Mutating a minibinder against a methyltransferase DNA binding domain

The target is a methylated-DNA-[protein]-cysteine S-methyltransferase DNA binding domain-containing protein from the Microgenomates group.

Target sequence: MKLDKVFEIVSKIPKGKVMTYGQIAKILDTNPRLVGFALHRNKDIEKVPCHRVVKSDGHLATGYAHGGIEKQRDKLEQEGILFAGNRIDLQKSLFS

Starting binder: GKREEIKRLIRQLILVYDKDEDKFEELFNDFFNVVESSEYAYVDLGEGESPEDALDIIIYLLAKIIIEYVEEGSDRSIEESVDLFMDKIR

Structure prediction before any mutation:
């Protein structure tokens, strides 16, 4: 039940914005690692844009299931997210 | 030791997955507490990766094993799935 609610939250992240695992975990009163686990279950990346979920320091999580860090970065850049090195500026890109 | 406790917890996670969400969450938290206190929290991946990177990989591997066993109907036994996980974090 909590795990299914992760998908509902992520489905609402707009193009050009991101959320962190910690933000989602706080909403659901759970562990950020369990949020990460739940997102690996995602079978419909068009409905649930899991590539828009990132770490609290602005880095991308190692092991992004749909093609790895490079694929996740490509998707975010196509959506207008700017990287400084390997980090996203969360002040500019974070969805609240 | 920690290796055998990790194996036991993975077994339990597989067995309760999709059956008892509260128990799954409890076991999941226990699993990561054991992993964080173990040699596996600092897995050498050839680059001296940070503990956070090792834990990201462990989350991915755990999800992959559980999904393949429970949701996709793997031909592997539960023990084979546990052993596959342990081989990858060696």

All structures and changes in binding described here are computed predictions, not measurements.

Trial 1. I59A with A63V, both in the binder's third helix, is predicted to impair binding. Ala59 gives up the contacts isoleucine makes with target Arg33 and Phe37, while Val63 meets Phe37 and His40 as alanine does. Binder Asp56 also loses target Ala61 and Thr62. Either mutation could be responsible, and the start remains the working design.

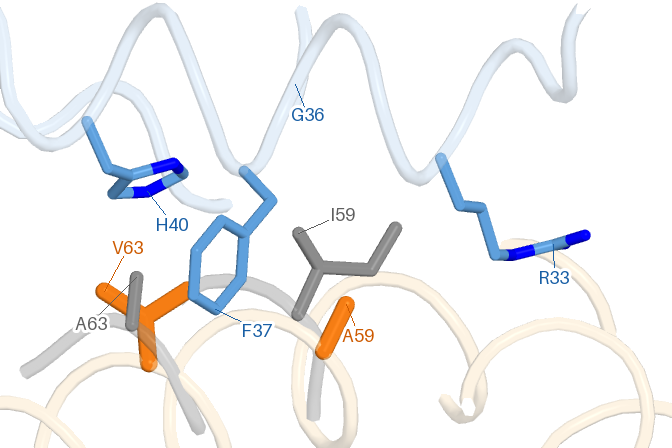
A63V and I59A beside target Arg33, Gly36, Phe37 and His40, with old side chains gray, new ones orange and target residues blue. In every panel, a dashed line is a polar contact in that particular model; some don't hold up in repeat predictions, and the text doesn't count them.

Trial 2. Y42F leaves computed binding about level. Neither ring at this binder loop position keeps in contact with the target, so the hydroxyl seems dispensable. Tyr42 stays.

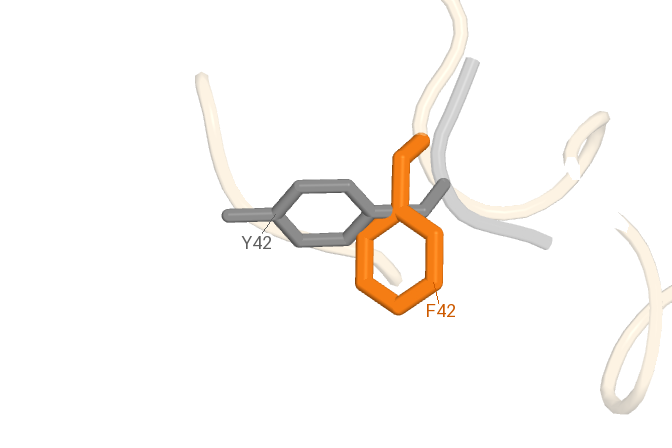
Y42F, with no target residue near enough to draw.

Trial 3. I59E with I67Y, in the third helix, is predicted to improve binding. Glu59 keeps isoleucine's contacts with target Arg33 and Phe37, reaches Gly36, and adds a salt bridge to Arg33 and a hydrogen bond to His40. Where Ile67 meets only target Arg41, tyrosine also lies against Phe37 and His40 and hydrogen bonds to the Phe37 backbone. Either could supply the gain, and both enter the working design.

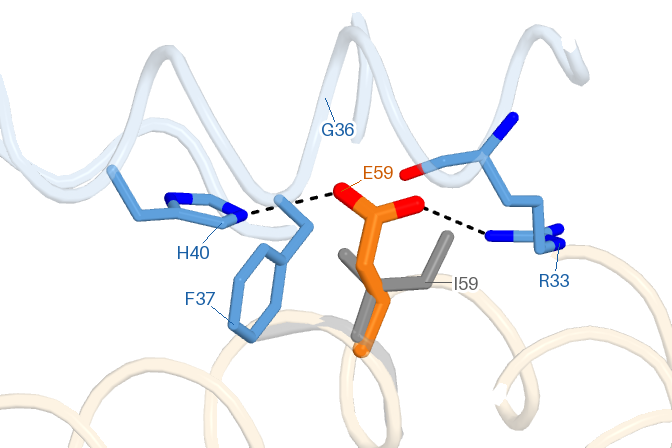
I59E with target Arg33, Gly36, Phe37 and His40.

Trial 4. With F32Q, in the second helix, the modelled interaction gets much weaker. Glutamine still touches target Arg33 and adds a hydrogen bond to Asn31, but binder Glu59 loses target His40. A broad ring probably supports the flat end of the arginine better than a flexible amide can. Phe32 is retained.

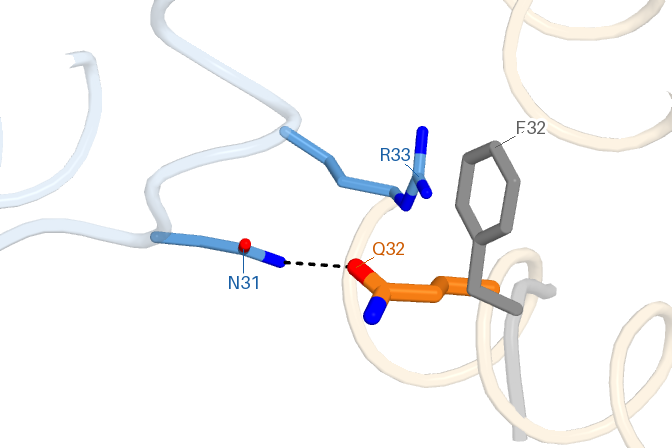
F32Q with target Asn31 and Arg33.

Trial 5. E52P makes little difference to predicted binding. Glu52, in the third helix, only grazes target Arg33 and Lys55, so little seems to be lost when proline fails to reach them. The mutation is not kept.

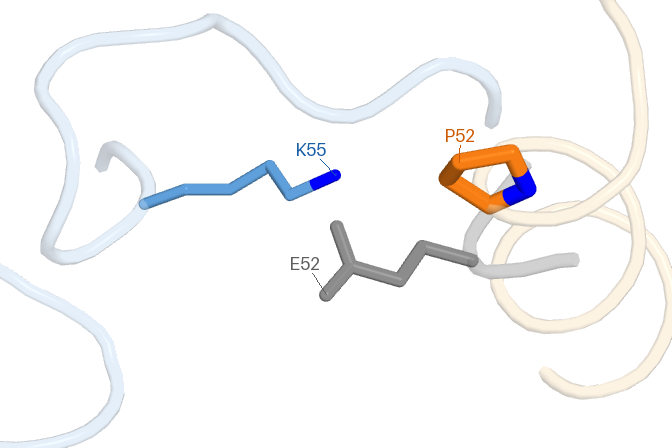
E52P with target Lys55.

Trial 6. Computed binding goes down with E59D and E71V. The shorter Asp59 hydrogen bonds to the backbone of target Phe37 but lacks glutamate's links to Arg33's charge and to His40. Farther along the third helix, Val71 forfeits a salt bridge to target Arg41. Either loss may matter, and both glutamates stay.

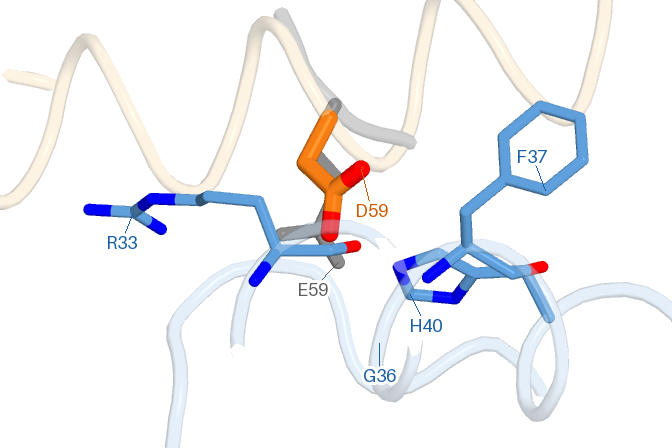
E59D with target Arg33, Gly36, Phe37 and His40.

Trial 7. A binder carrying Y17S and F28W is less likely to bind, by the model. Serine, in a loop, loses the tyrosine's contact with target Phe37. Trp28, in the second helix, touches target Arg33, Leu34 and Phe37 just as phenylalanine does. The missing ring at 17 is the more visible cause, though tryptophan could also fit poorly. The pair is dropped.

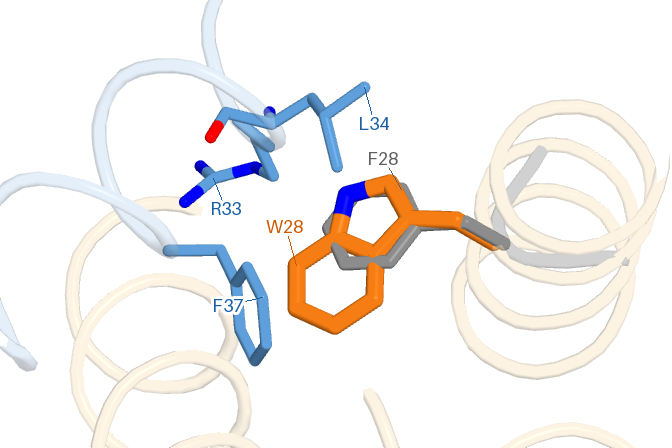
F28W with target Arg33, Leu34 and Phe37.

Trial 8. E59V has no clear effect on predicted binding. Valine touches target Arg33 and Phe37 without glutamate's polar bonds, and binder Glu36 replaces Asp56 as a salt bridge partner of Arg33. The charge at 59 thus appears optional, which suggests that Tyr67 supplies much of the gain in trial 3. The working design keeps Glu59.

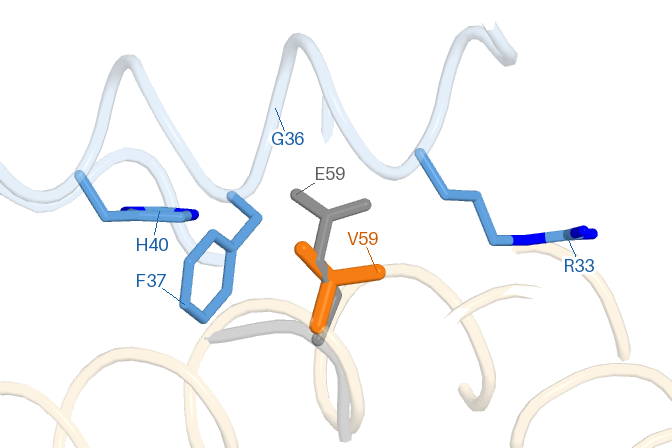
E59V with target Arg33, Gly36, Phe37 and His40.

Trial 9. A63I is predicted to diminish binding sharply. Isoleucine meets the same target residues as alanine, Phe37 and His40, but binder Asp56 loses its hydrogen bond to target Thr62, and binder Ile57 parts from that residue too. Extra bulk probably wedges the third helix away, which would also fit the valine in trial 1. Ala63 stays.

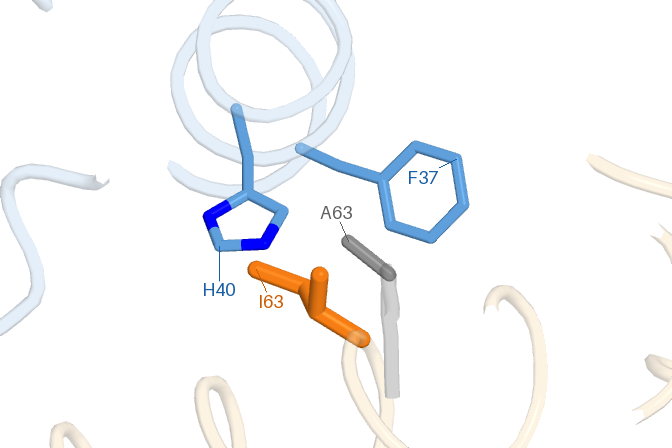
A63I with target Phe37 and His40.

Trial 10. Y67S with E71Y weakens the modelled interaction. Serine loses all of Tyr67's contacts with target Phe37, His40 and Arg41, and Tyr71 merely brushes Arg41 where glutamate forms a salt bridge. A ring one helical turn away apparently cannot make up for the combined losses. Neither is adopted.

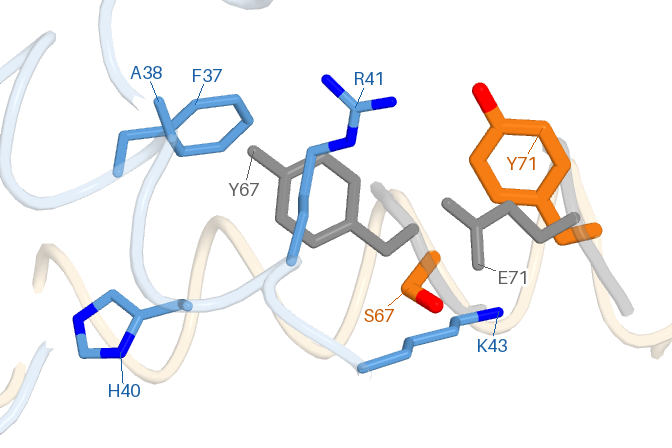
Y67S and E71Y with target Phe37, Ala38, His40, Arg41 and Lys43.

Trial 11. Under Y67F, computed binding holds roughly steady. Phenylalanine gives up the hydrogen bond to the backbone of target Phe37 but still rests against Phe37, His40 and Arg41. The ring therefore seems to matter more than its hydroxyl. Tyr67 remains.

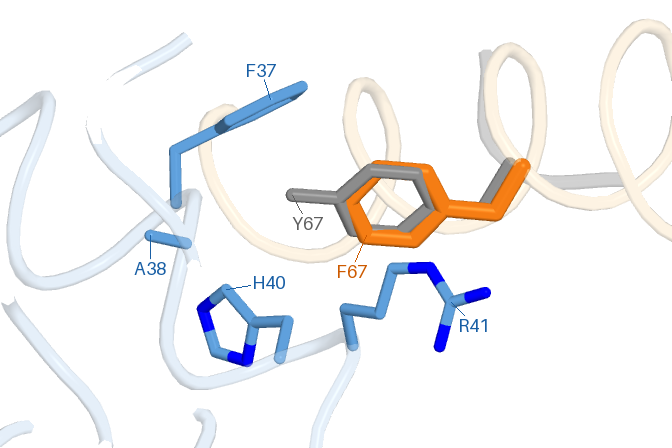
Y67F with target Phe37, Ala38, His40 and Arg41.

Trial 12. E21F, in the second helix, leaves the binder about as likely to bind, by the model. Glutamate touches target Met1 and Lys2 and hydrogen bonds to the Lys2 backbone, whereas phenylalanine lies against Met1, Leu3 and Leu34. Binder Phe24 meanwhile loses Leu34, so the exchanges may cancel. Glu21 is retained.

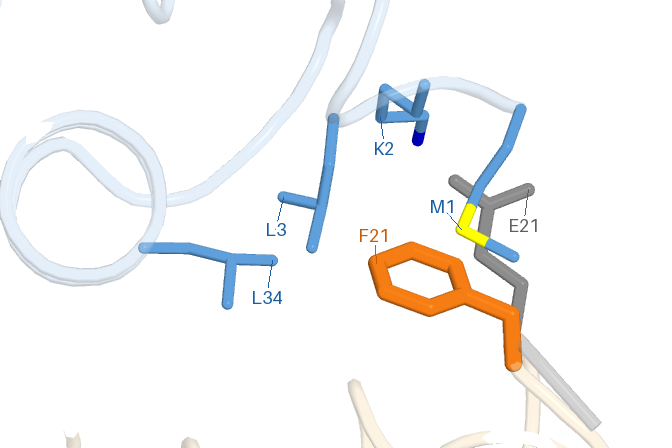
E21F with target Met1, Lys2, Leu3 and Leu34.

Trial 13. F28Y with E71T is predicted to impair binding. Tyr28 preserves the contacts with target Arg33, Leu34 and Phe37 and adds a hydrogen bond to the Arg33 backbone, while Thr71 loses the Arg41 salt bridge. Every pair that removes Glu71 has fared worse, suggesting its charge is useful, though it is never changed alone. Both mutations are discarded.

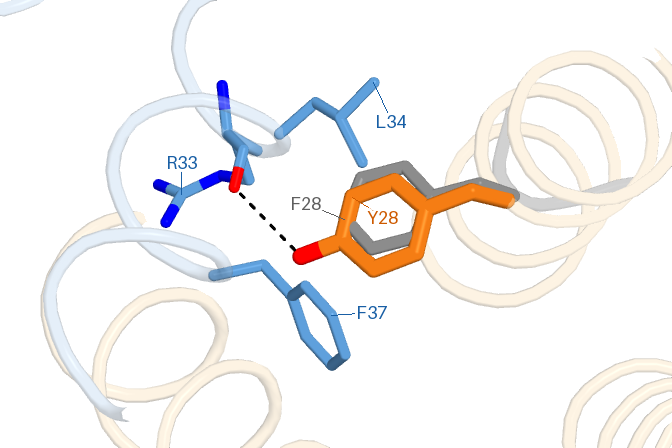
F28Y with target Arg33, Leu34 and Phe37.

Trial 14. Computed binding drops steeply with E52D and E59K. Asp52 stays at the fringe, just reaching target Lys55. Lys59 still touches target Arg33, Gly36 and Phe37 but loses the salt bridge and the His40 hydrogen bond. Since neutral valine is tolerated here and position 52 accepts proline, a positive charge beside Arg33 is the likely problem. The working design is unchanged.

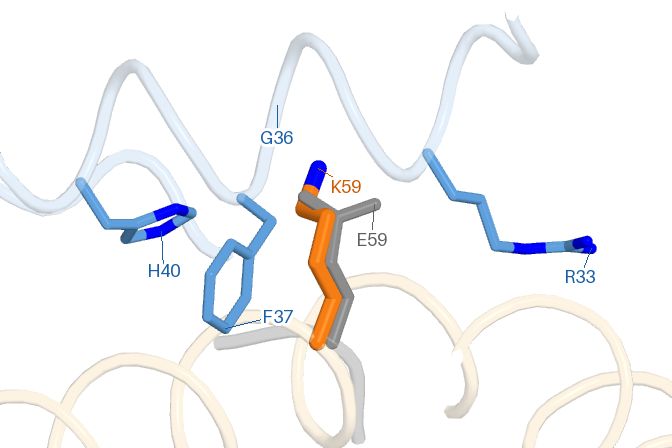
E59K with target Arg33, Gly36, Phe37 and His40.

Trial 15. E52A with Y60M leaves the modelled interaction much as it is. Ala52 has only a faint contact with target Arg33. Met60, in the third helix, keeps tyrosine's contact with target His40 and trades Ala65 for Gly63, so a ring seems unnecessary there. Neither is carried forward.

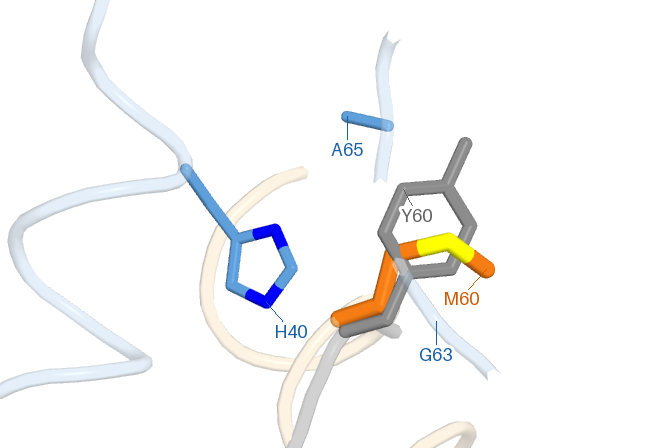
Y60M with target His40, Gly63 and Ala65.

Trial 16. Y17F is predicted to boost binding. In the working design Tyr17 touches only target Phe37, whereas phenylalanine also reaches Leu3 and Arg41. Without a hydroxyl that needs water or a polar partner, the ring may settle more closely into this largely nonpolar patch. Phe17 joins the working design.

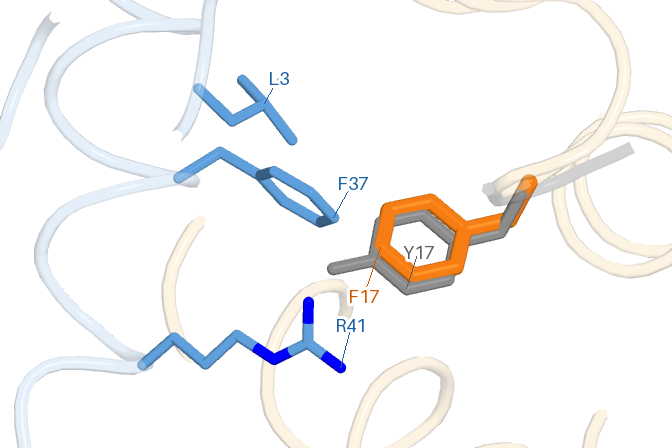
Y17F with target Leu3, Phe37 and Arg41.

Trial 17. With F32W and G46E, the modelled interaction gets stronger. Trp32 rests against target Arg33 as phenylalanine does, and its larger ring may cover the arginine better, consistent with trial 4. Loop position 46 has no lasting contact before or after, though glutamate could affect the loop's shape or the overall charge. The contacts do not settle the credit, and both are kept.

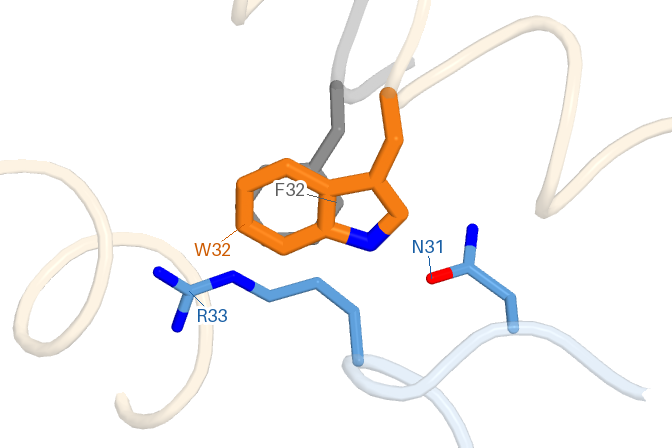
F32W with target Asn31 and Arg33.

Trial 18. E21I with D56L makes the binder far less likely to bind, by the model. Ile21 touches target Met1, as glutamate now does. Leu56 touches only Thr62, giving up aspartate's salt bridges to target Arg33 and Lys55, its contact with Ala61 and its hydrogen bond to the Thr62 backbone. As position 21 tolerates phenylalanine, the loss of this polar network is the likelier cause. The pair is dropped.

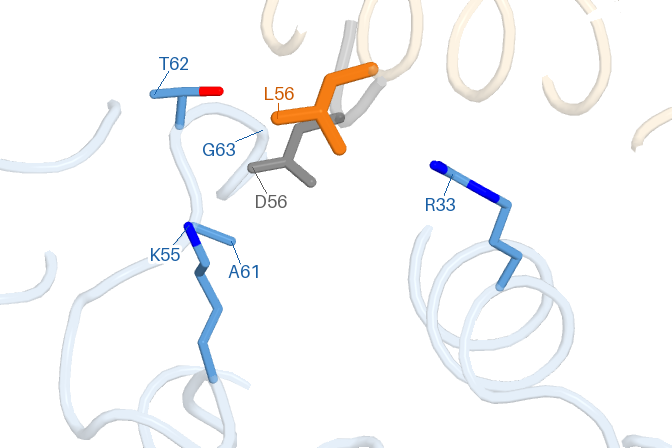
D56L with target Arg33, Lys55, Ala61, Thr62 and Gly63.

Trial 19. F24V with L55Q is predicted to impair binding severely. Val24, in the second helix, no longer reaches target Phe37. Gln55, in the third, turns a marginal contact with target Arg33 into a hydrogen bond, while binder Glu59 loses its hydrogen bond to His40. Removing two large nonpolar side chains may loosen both the interface and the binder's own core. Neither is kept.

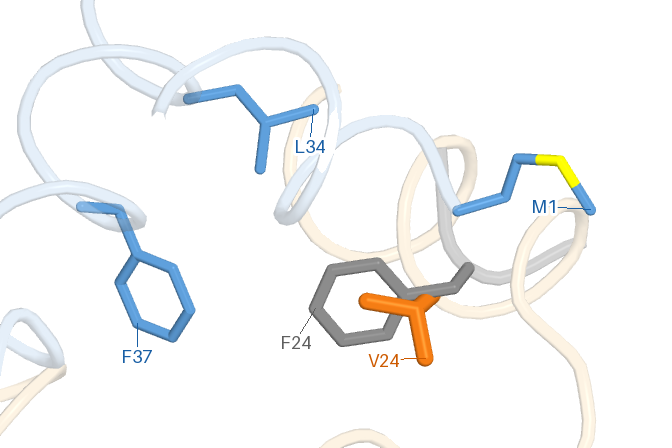
F24V with target Met1, Leu34 and Phe37.

The best design is that of trial 17, carrying Y17F, F32W, G46E, I59E and I67Y. It is predicted to bind far better than the start, and its interface is modelled with confidence.

Final binder: GKREEIKRLIRQLILVFDKDEDKFEELFNDFWNVVESSEYAYVDLEEGESPEDALDIIEYLLAKIIYEYVEEGSDRSIEESVDLFMDKIR

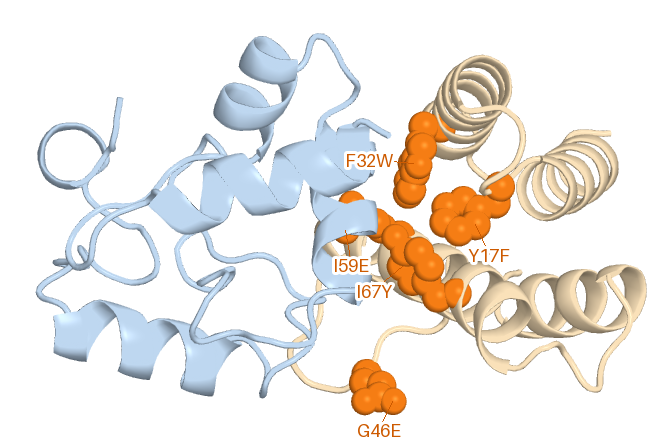
The final complex, with the target pale blue, the binder pale orange and side chains that differ from the start as orange spheres.

The predictions favor a binder that surrounds target Phe37 with rings and answers the nearby positive charges with acids. Binder Phe17, Phe24, Phe28 and Tyr67 supply the rings, with phenylalanine preferred to tyrosine at 17 and either acceptable at 67. Target Arg33 suits an aromatic side chain at binder position 32, while position 63, facing target Phe37 and His40, is best left as small as alanine. Binder Asp56, against target Arg33 and Lys55, and Glu71, against Arg41 and Lys43, look worth keeping, although the evidence for them and for Phe24 and Phe28 comes from paired mutations. Position 59 accepts glutamate or valine, and positions 21, 42, 52 and 60 show some latitude. The predictions argue against bulk at 63, a positive charge at 59, and trading interface rings for smaller side chains, even ones that add a hydrogen bond.